# An antibody Fv against a bacterial monooxygenase

A phenylalanine sits on one helix of this target, and the starting antibody gathers aromatic side chains around it. The target is an antibiotic biosynthesis monooxygenase from a Rhodospirillaceae bacterium, and the binder is an Fv made of VH and VL domains. Every structure here, and every gain, loss or tie, is a computational estimate and not a measurement.

Target sequence: MYVAINRFKIILGRENDFEKIWHGRDIHLDKVPGFIEFHLLKSKNNAKHALYTSQSTWISEDDFSNWTKSDSFRQAHKGADRHSDIYLGHPKFEGFEVIM

Starting design: VH: EVQLQQSGPELVQPGASVKISCKTSGYSKTVNFRHWVKQSHGKSLEWIGGIVLSVGVTSYKQSFKDKATLTVDKSSSTAYMELNSLTSEDSAVYYCATPSLDYWGQGTLVTVSA VL: DILLTQSPAILSVSPGERVSFSCRASQSVFFLLHWFQQRINGSPRLLIEYATFSVSGIPSRFSGSGSGTDFTLTINSVESEDIADYYCQQSAEDPLTFGSGTKLEIK

Predicted structure:
């Protein structure tokens, strides 16, 4: 089982704009082979930014990797520059094997 | 369509400073970050750092923290990079680029005379 | 810092041939590997993002593959306009880093 994490630093005051992107995004994960679940997580803001984490869980790393090569992935990441005005840099990605 | 226009070439003496500009034009108001990249003659590209235009937050590659200073003029959507204490090793073409590195300025040649 | 090693340094091929560029990362960059073309006196041009996705306006003869540490850029049938330097670049971790580059020459 594999967990993929993206961490987003968002300009304070732009939280609703970020959340609207995820609500309006056409993400067809429920039909992607090996997809288990998705959560968008919000941490406490600090004095400099709002912090969000997208978390997706997959049966295997190969299933996640196949998704990153698919048209559904391309559609989900199309227009990233269109929303660049709310981010404090690029998102930070990490992948994890579930061991317990 | 986003266009990045950089200031012209600079010929400077060792020890001097230079300030390079990168002005955004076109209709995209969502382009809020600028990368800066160095390319020495015959060498690969080296990321220097970047700046968030709306708030002036910067990040730097460690080796450039004492060499480069990134600033922004919010009213004109113009990013600046100042290079200090120039040596011949700073002679390069310097680029600015948009967040996904999909639009690049034309480059600014900096030549530090011997 | 993540080191990206490109091989070979120079590729010399005839028009119409298939060519492949190799990029190897010093640690996993997952799918966060991108490819650039730079023609002489030109600015870098993004060709492939996220290892496999061609950017809008890029000729279909360009494709990318790989994940983790080993990545390949392929030109299916080389054209004379493809004479350029090619660079890989990772966005998995700061600082962003570029590969050493591969020069494509046409015989």

Numbering runs sequentially along each chain, without an antibody scheme. Binder residues carry a VH or VL label, and unlabelled ones, like that phenylalanine, Phe73, belong to the target. Each mutant is built on and compared with the template, the best design so far.

## The helical face and its surroundings

We begin with glutamine in place of VL Phe31 and glutamate in place of VL Thr52. The phenylalanine nestles against Phe64, Thr68, Phe73 and Phe93, while the threonine grazes Thr68 and Lys69. The calculation strongly disfavors the pair, and the template stays. The mutant has no reliable modelled position on the target. Putting a polar amide into an aromatic cluster is a plausible cause, though the glutamate may contribute.

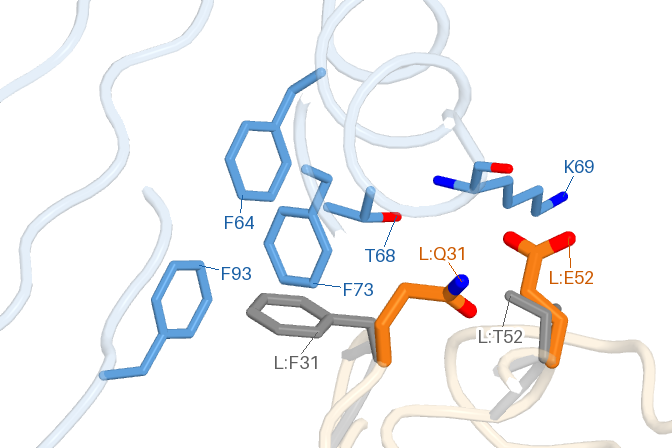
Glutamine in place of VL Phe31 and glutamate in place of VL Thr52, overlaid on the template's pose near Phe64, Thr68, Lys69, Phe73 and Phe93, with old side chains gray, new ones orange and target residues blue. In every panel, a dashed line is a polar contact in that particular model; some don't hold up in repeat predictions, and the text doesn't count them.

Next come glutamate in place of VH Asp102, which lies near the similarly charged Asp81, and threonine in place of VL Ser91, which brushes His90. Predicted binding is essentially unchanged, and neither is kept. The glutamate still sets a negative charge beside Asp81 and the threonine still only skims His90, so the target probably sees much the same surface.

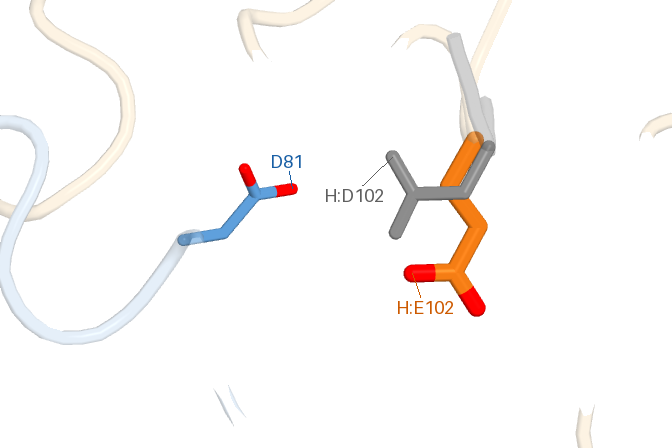
Glutamate in place of VH Asp102, beside Asp81.

Another mutant has glycine in place of VH Asn32 and tryptophan in place of VL Phe53. The asparagine hydrogen-bonds with Ser84 and the backbone of Asp85, and the phenylalanine lies across Thr68, Lys69, Ser70, Phe73 and Arg74. Together the mutations are predicted to impair binding. Glycine hardly reaches the target, and nearby VH Thr30 loses its hold on Asp81, Arg82 and Ser84. Tryptophan settles on Ser70, Asp71 and Arg74, away from Phe73. Either change could explain the loss.

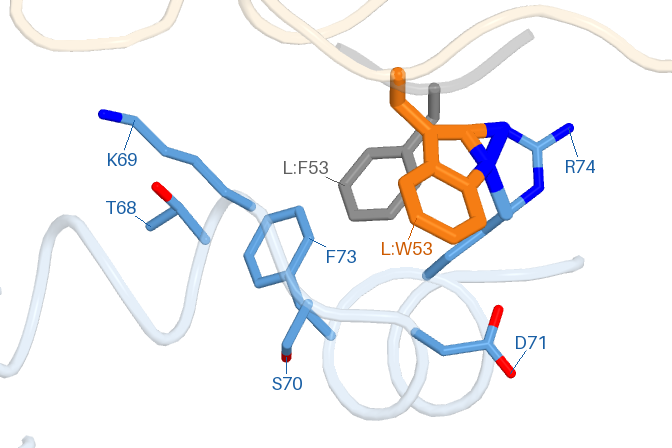
Tryptophan in place of VL Phe53, with Thr68, Lys69, Ser70, Asp71, Phe73 and Arg74.

## The loop at Gly89

VH Phe33 rests on Gly89. Valine in place of this phenylalanine is disfavored by the calculation, and no dependable pose emerges. Glycine leaves its backbone open to a flat ring, and a short, branched side chain probably cannot cover it as well.

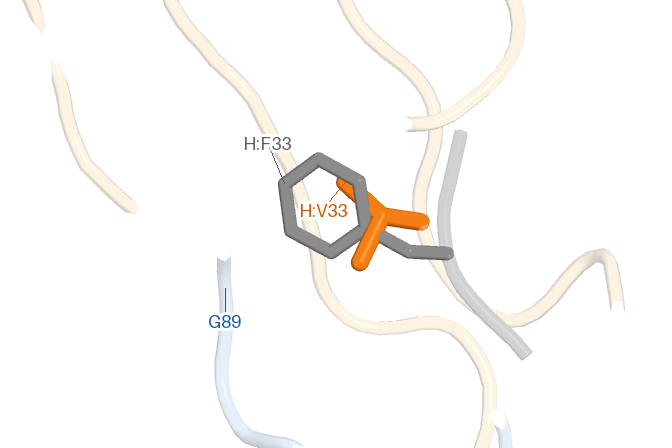
Valine in place of VH Phe33, near Gly89.

Glutamine in place of the same VH Phe33 comes with lysine in place of VL Asp94, which forms a salt bridge with Lys92. A large drop in binding is predicted, again without a trustworthy pose. Removing the ring and facing Lys92 with another positive charge could both be costly, but their shares cannot be separated.

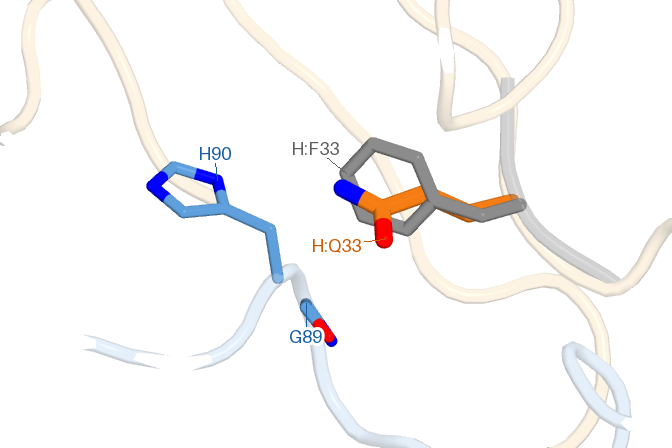
Glutamine in place of VH Phe33, overlaid on the template's pose near Gly89 and His90.

## The helix from Thr68 to Arg74

Tyrosine in place of VL Phe53 adds a hydroxyl to the ring lying along this stretch. The calculation disfavors it and cannot place the mutant with confidence. The longer side chain may fit poorly, although there are no dependable contacts to confirm that.

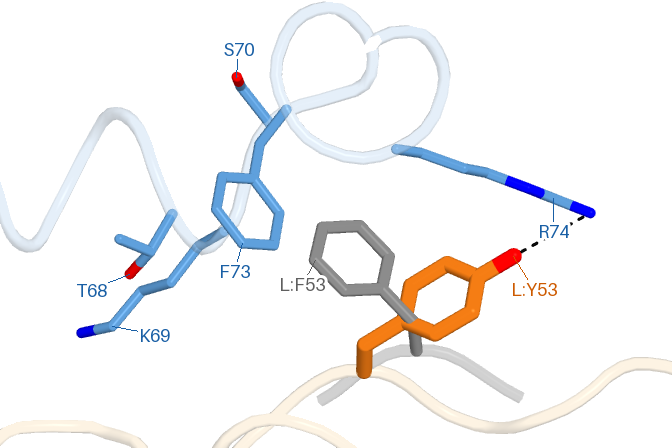
Tyrosine in place of VL Phe53, with Thr68, Lys69, Ser70, Phe73 and Arg74.

Histidine in place of VL Phe53 puts a smaller, polar ring on the same patch. It is predicted to improve binding and becomes the template. The imidazole stays against Lys69, Phe73 and Arg74, and adds hydrogen bonds to Arg74 and the backbone of Thr68, though VH Thr30 loses its bond to Asp81. This partly polar surface seems to suit a compact ring that can both pack and hydrogen-bond.

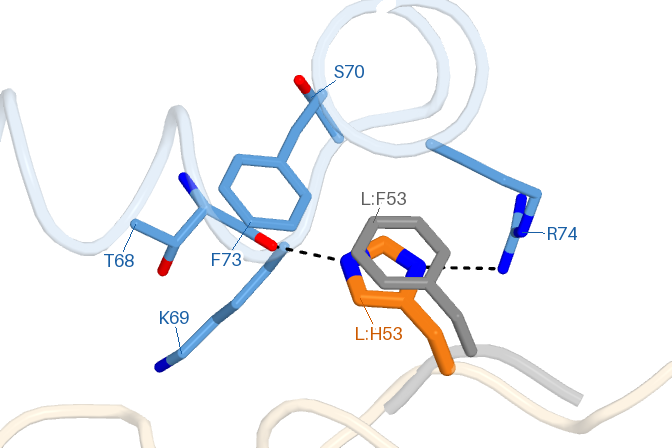
Histidine in place of VL Phe53, with Thr68, Lys69, Ser70, Phe73 and Arg74.

## From Asp81 to His90, and the aromatic cluster

VH Lys29 makes only glancing contact with His83 and Asp85. With proline in place of this lysine, predicted binding holds level and the template stands. The proline makes no lasting contact, so one marginal residue appears to have replaced another.

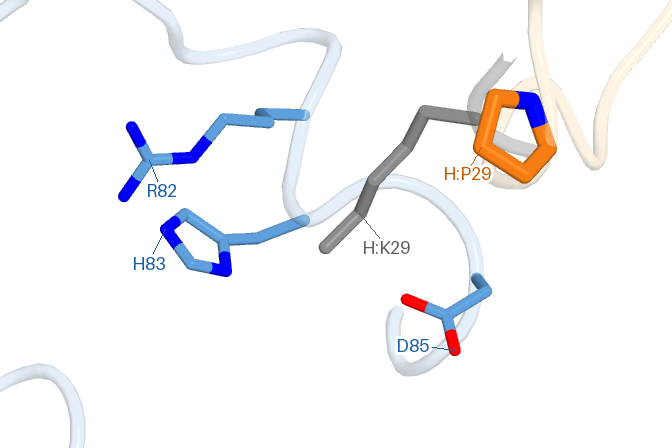
Proline in place of VH Lys29, near Arg82, His83 and Asp85.

Now consider tyrosine in place of VH Pro99, which scarcely reaches Asp81, together with tyrosine in place of VL Phe31, in the cluster of Phe64, Thr68, Phe73 and Phe93. The calculation favors this mutant, and both mutations carry forward. VH Tyr99 lies against Ser84, Tyr87, Gly89 and His90, hydrogen-bonding to the backbone of Gly89 and, through its own backbone, to His90. VL Tyr31 keeps the old partners, and VH Lys29 now leans on Asp85. The new contacts suggest that filling space beside the loop helps, but neither tyrosine is tested alone.

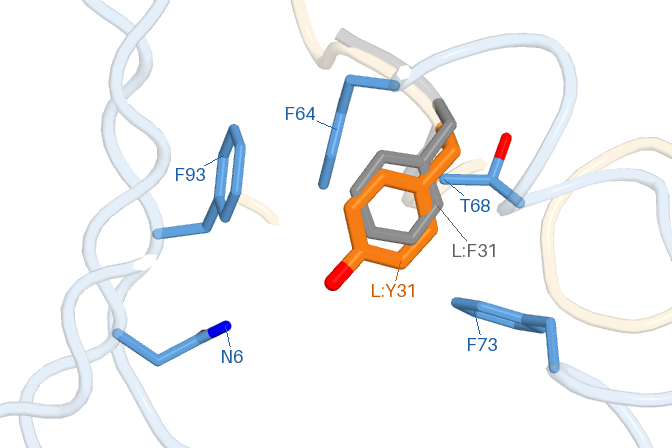
Tyrosine in place of VL Phe31, among Asn6, Phe64, Thr68, Phe73 and Phe93.

VH Asn32 sits on Asp85 and hydrogen-bonds to its backbone. Arginine in place of this asparagine is predicted to impair binding severely. It forms a salt bridge with Asp85, but gives up the backbone bond and approaches the positive Arg14. Despite some new contacts nearby, VH Lys29 loses Asp85, VH Val52 loses Leu88 and VH Tyr99 loses Tyr87. Repulsion and disturbed packing probably outweigh the salt bridge.

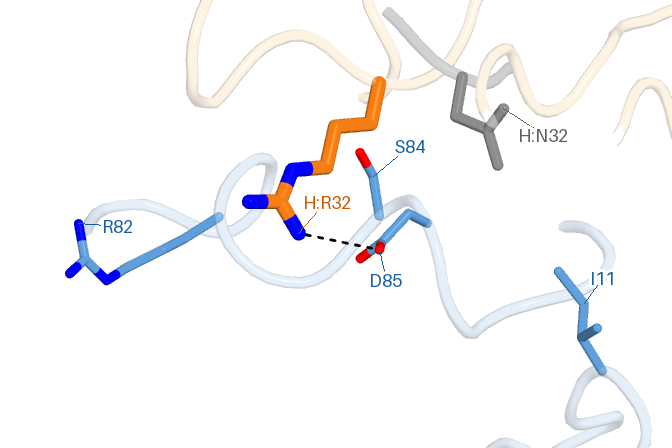
Arginine in place of VH Asn32, with Ile11, Arg82, Ser84 and Asp85.

## Around Arg74, Phe73 and Phe93

Aspartate in place of VL Ser56 adds charge at a position with no stable target contact. The calculation is indifferent, so serine remains. The aspartate does form salt bridges with Arg74 and Lys78, but exposed ion pairs often barely repay the cost of shedding water, which may be the case here.

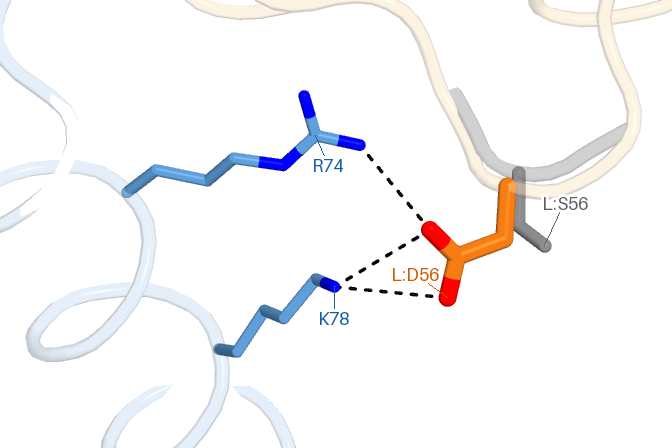
Aspartate in place of VL Ser56, with Arg74 and Lys78.

The next mutant takes alanine in place of VH Tyr99, which spans Ser84, Tyr87, Gly89 and His90, and tryptophan in place of VL His53, which touches Thr68, Lys69, Phe73 and Arg74. It is heavily disfavored by the calculation. Alanine loses touch with the target, and VH Lys29 leaves Asp85. Tryptophan keeps the Thr68 backbone bond but again trades Phe73 for Ser70 and Asp71. Both the vacated space and the larger ring are plausible causes.

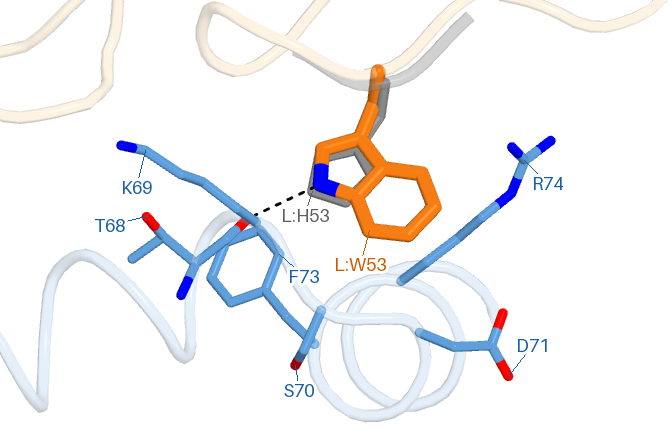
Tryptophan in place of VL His53, with Thr68, Lys69, Ser70, Asp71, Phe73 and Arg74.

Glutamine in place of VL Leu32, which rests on Phe93, is paired with asparagine in place of VL Ser56, which has no regular partner. The prediction is impaired binding. Glutamine only brushes Pro91 and Phe93, and asparagine finds nothing to hold. Lost hydrophobic cover on Phe93 is the likelier reason, though it is not isolated.

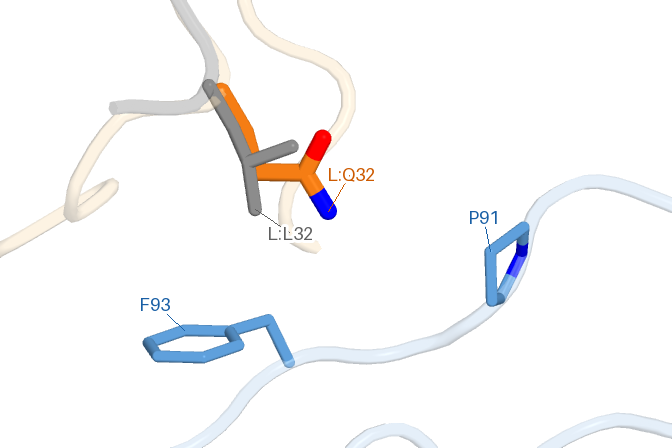
Glutamine in place of VL Leu32, near Pro91 and Phe93.

VL Tyr50 meets Phe73 and His77. The calculation disfavors isoleucine in place of this tyrosine. Isoleucine reaches the same partners, but VL His53 loses contact with Phe73. The tyrosine ring may both fit its aromatic partners better and help position its neighbour.

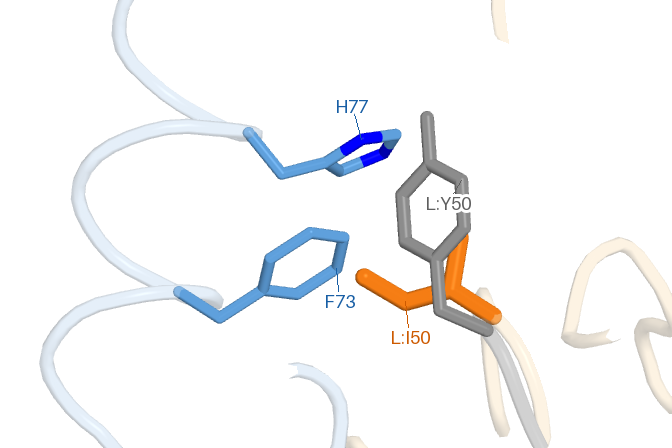
Isoleucine in place of VL Tyr50, with Phe73 and His77.

## Asp85, Lys69 and Gly89

Proline in place of VH Lys29, which now leans on Asp85, returns alongside valine in place of VL Thr52, which grazes Thr68 and Lys69. The pair is predicted to improve binding and joins the template. Proline fits against Arg82, Ser84 and Asp85, while valine presses on Lys69, presumably along its hydrocarbon stem. Proline alone was neutral on an earlier template, so the gain may reflect the valine, the changed surroundings, or both.

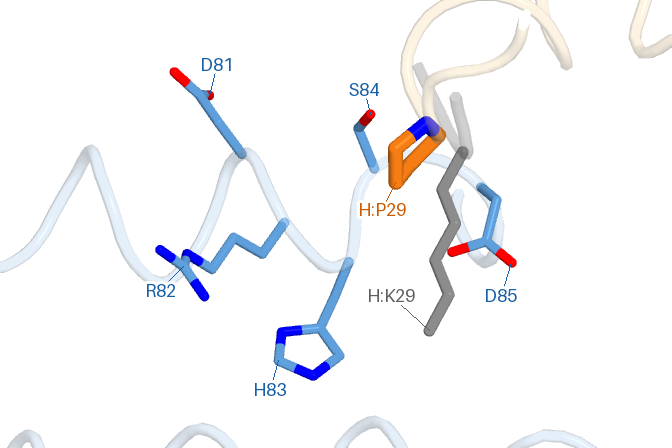
Proline in place of VH Lys29, with Asp81, Arg82, His83, Ser84 and Asp85.

In this template, VH Phe33 only lightly touches Leu88 and Gly89. Tyrosine in place of it leaves predicted binding about the same and is not adopted. The new ring rests on Gly89, while VL Ser54 loses a backbone hydrogen bond with Arg74. Unlike valine, either aromatic ring seems to serve here.

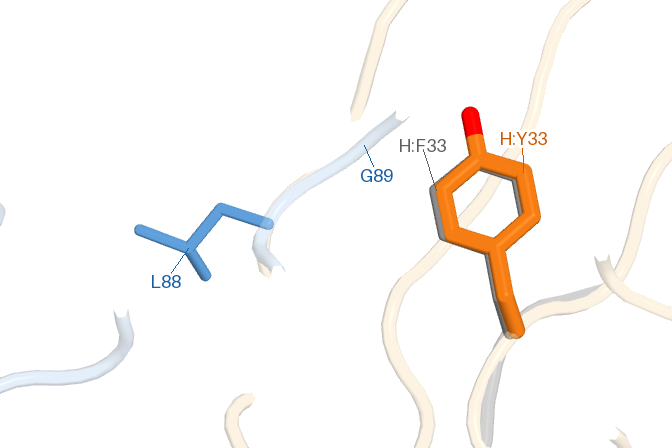
Tyrosine in place of VH Phe33, near Leu88 and Gly89.

## What this target wants

The best design carries VH Pro29, VH Tyr99, VL Tyr31, VL Val52 and VL His53. It has a confidently modelled interface and is predicted to bind far better than the start.

Final design: VH: EVQLQQSGPELVQPGASVKISCKTSGYSPTVNFRHWVKQSHGKSLEWIGGIVLSVGVTSYKQSFKDKATLTVDKSSSTAYMELNSLTSEDSAVYYCATYSLDYWGQGTLVTVSA VL: DILLTQSPAILSVSPGERVSFSCRASQSVFYLLHWFQQRINGSPRLLIEYAVHSVSGIPSRFSGSGSGTDFTLTINSVESEDIADYYCQQSAEDPLTFGSGTKLEIK

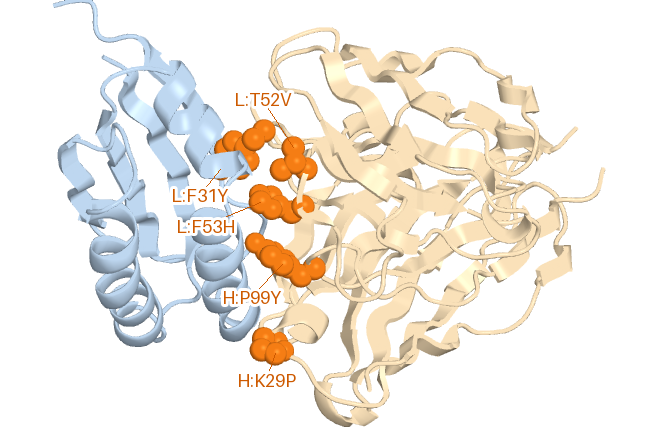
The final complex, with the target pale blue, the binder pale orange and side chains that differ from the start as orange spheres.

Around Phe73 and Phe93, the predictions favor aromatic rings at VL positions 31 and 50, leucine at VL 32, and a compact, hydrogen-bonding histidine at VL 53. From Arg82 to His90, they favor asparagine at VH 32, an aromatic ring at VH 33 and a design with tyrosine at VH 99. Proline at VH 29 and valine at VL 52 are favored as a pair. VL Asp94 retains its salt bridge with Lys92, and VH Val52 and VH Val57 cover Leu88.

The predictions argue against larger rings at VL 53, arginine at VH 32 and, less directly, polar amides in the hydrophobic cluster. Adding a salt bridge brings no predicted gain in either mutant that does so, and close-fitting side chains that also hydrogen-bond to the target's backbone look more promising.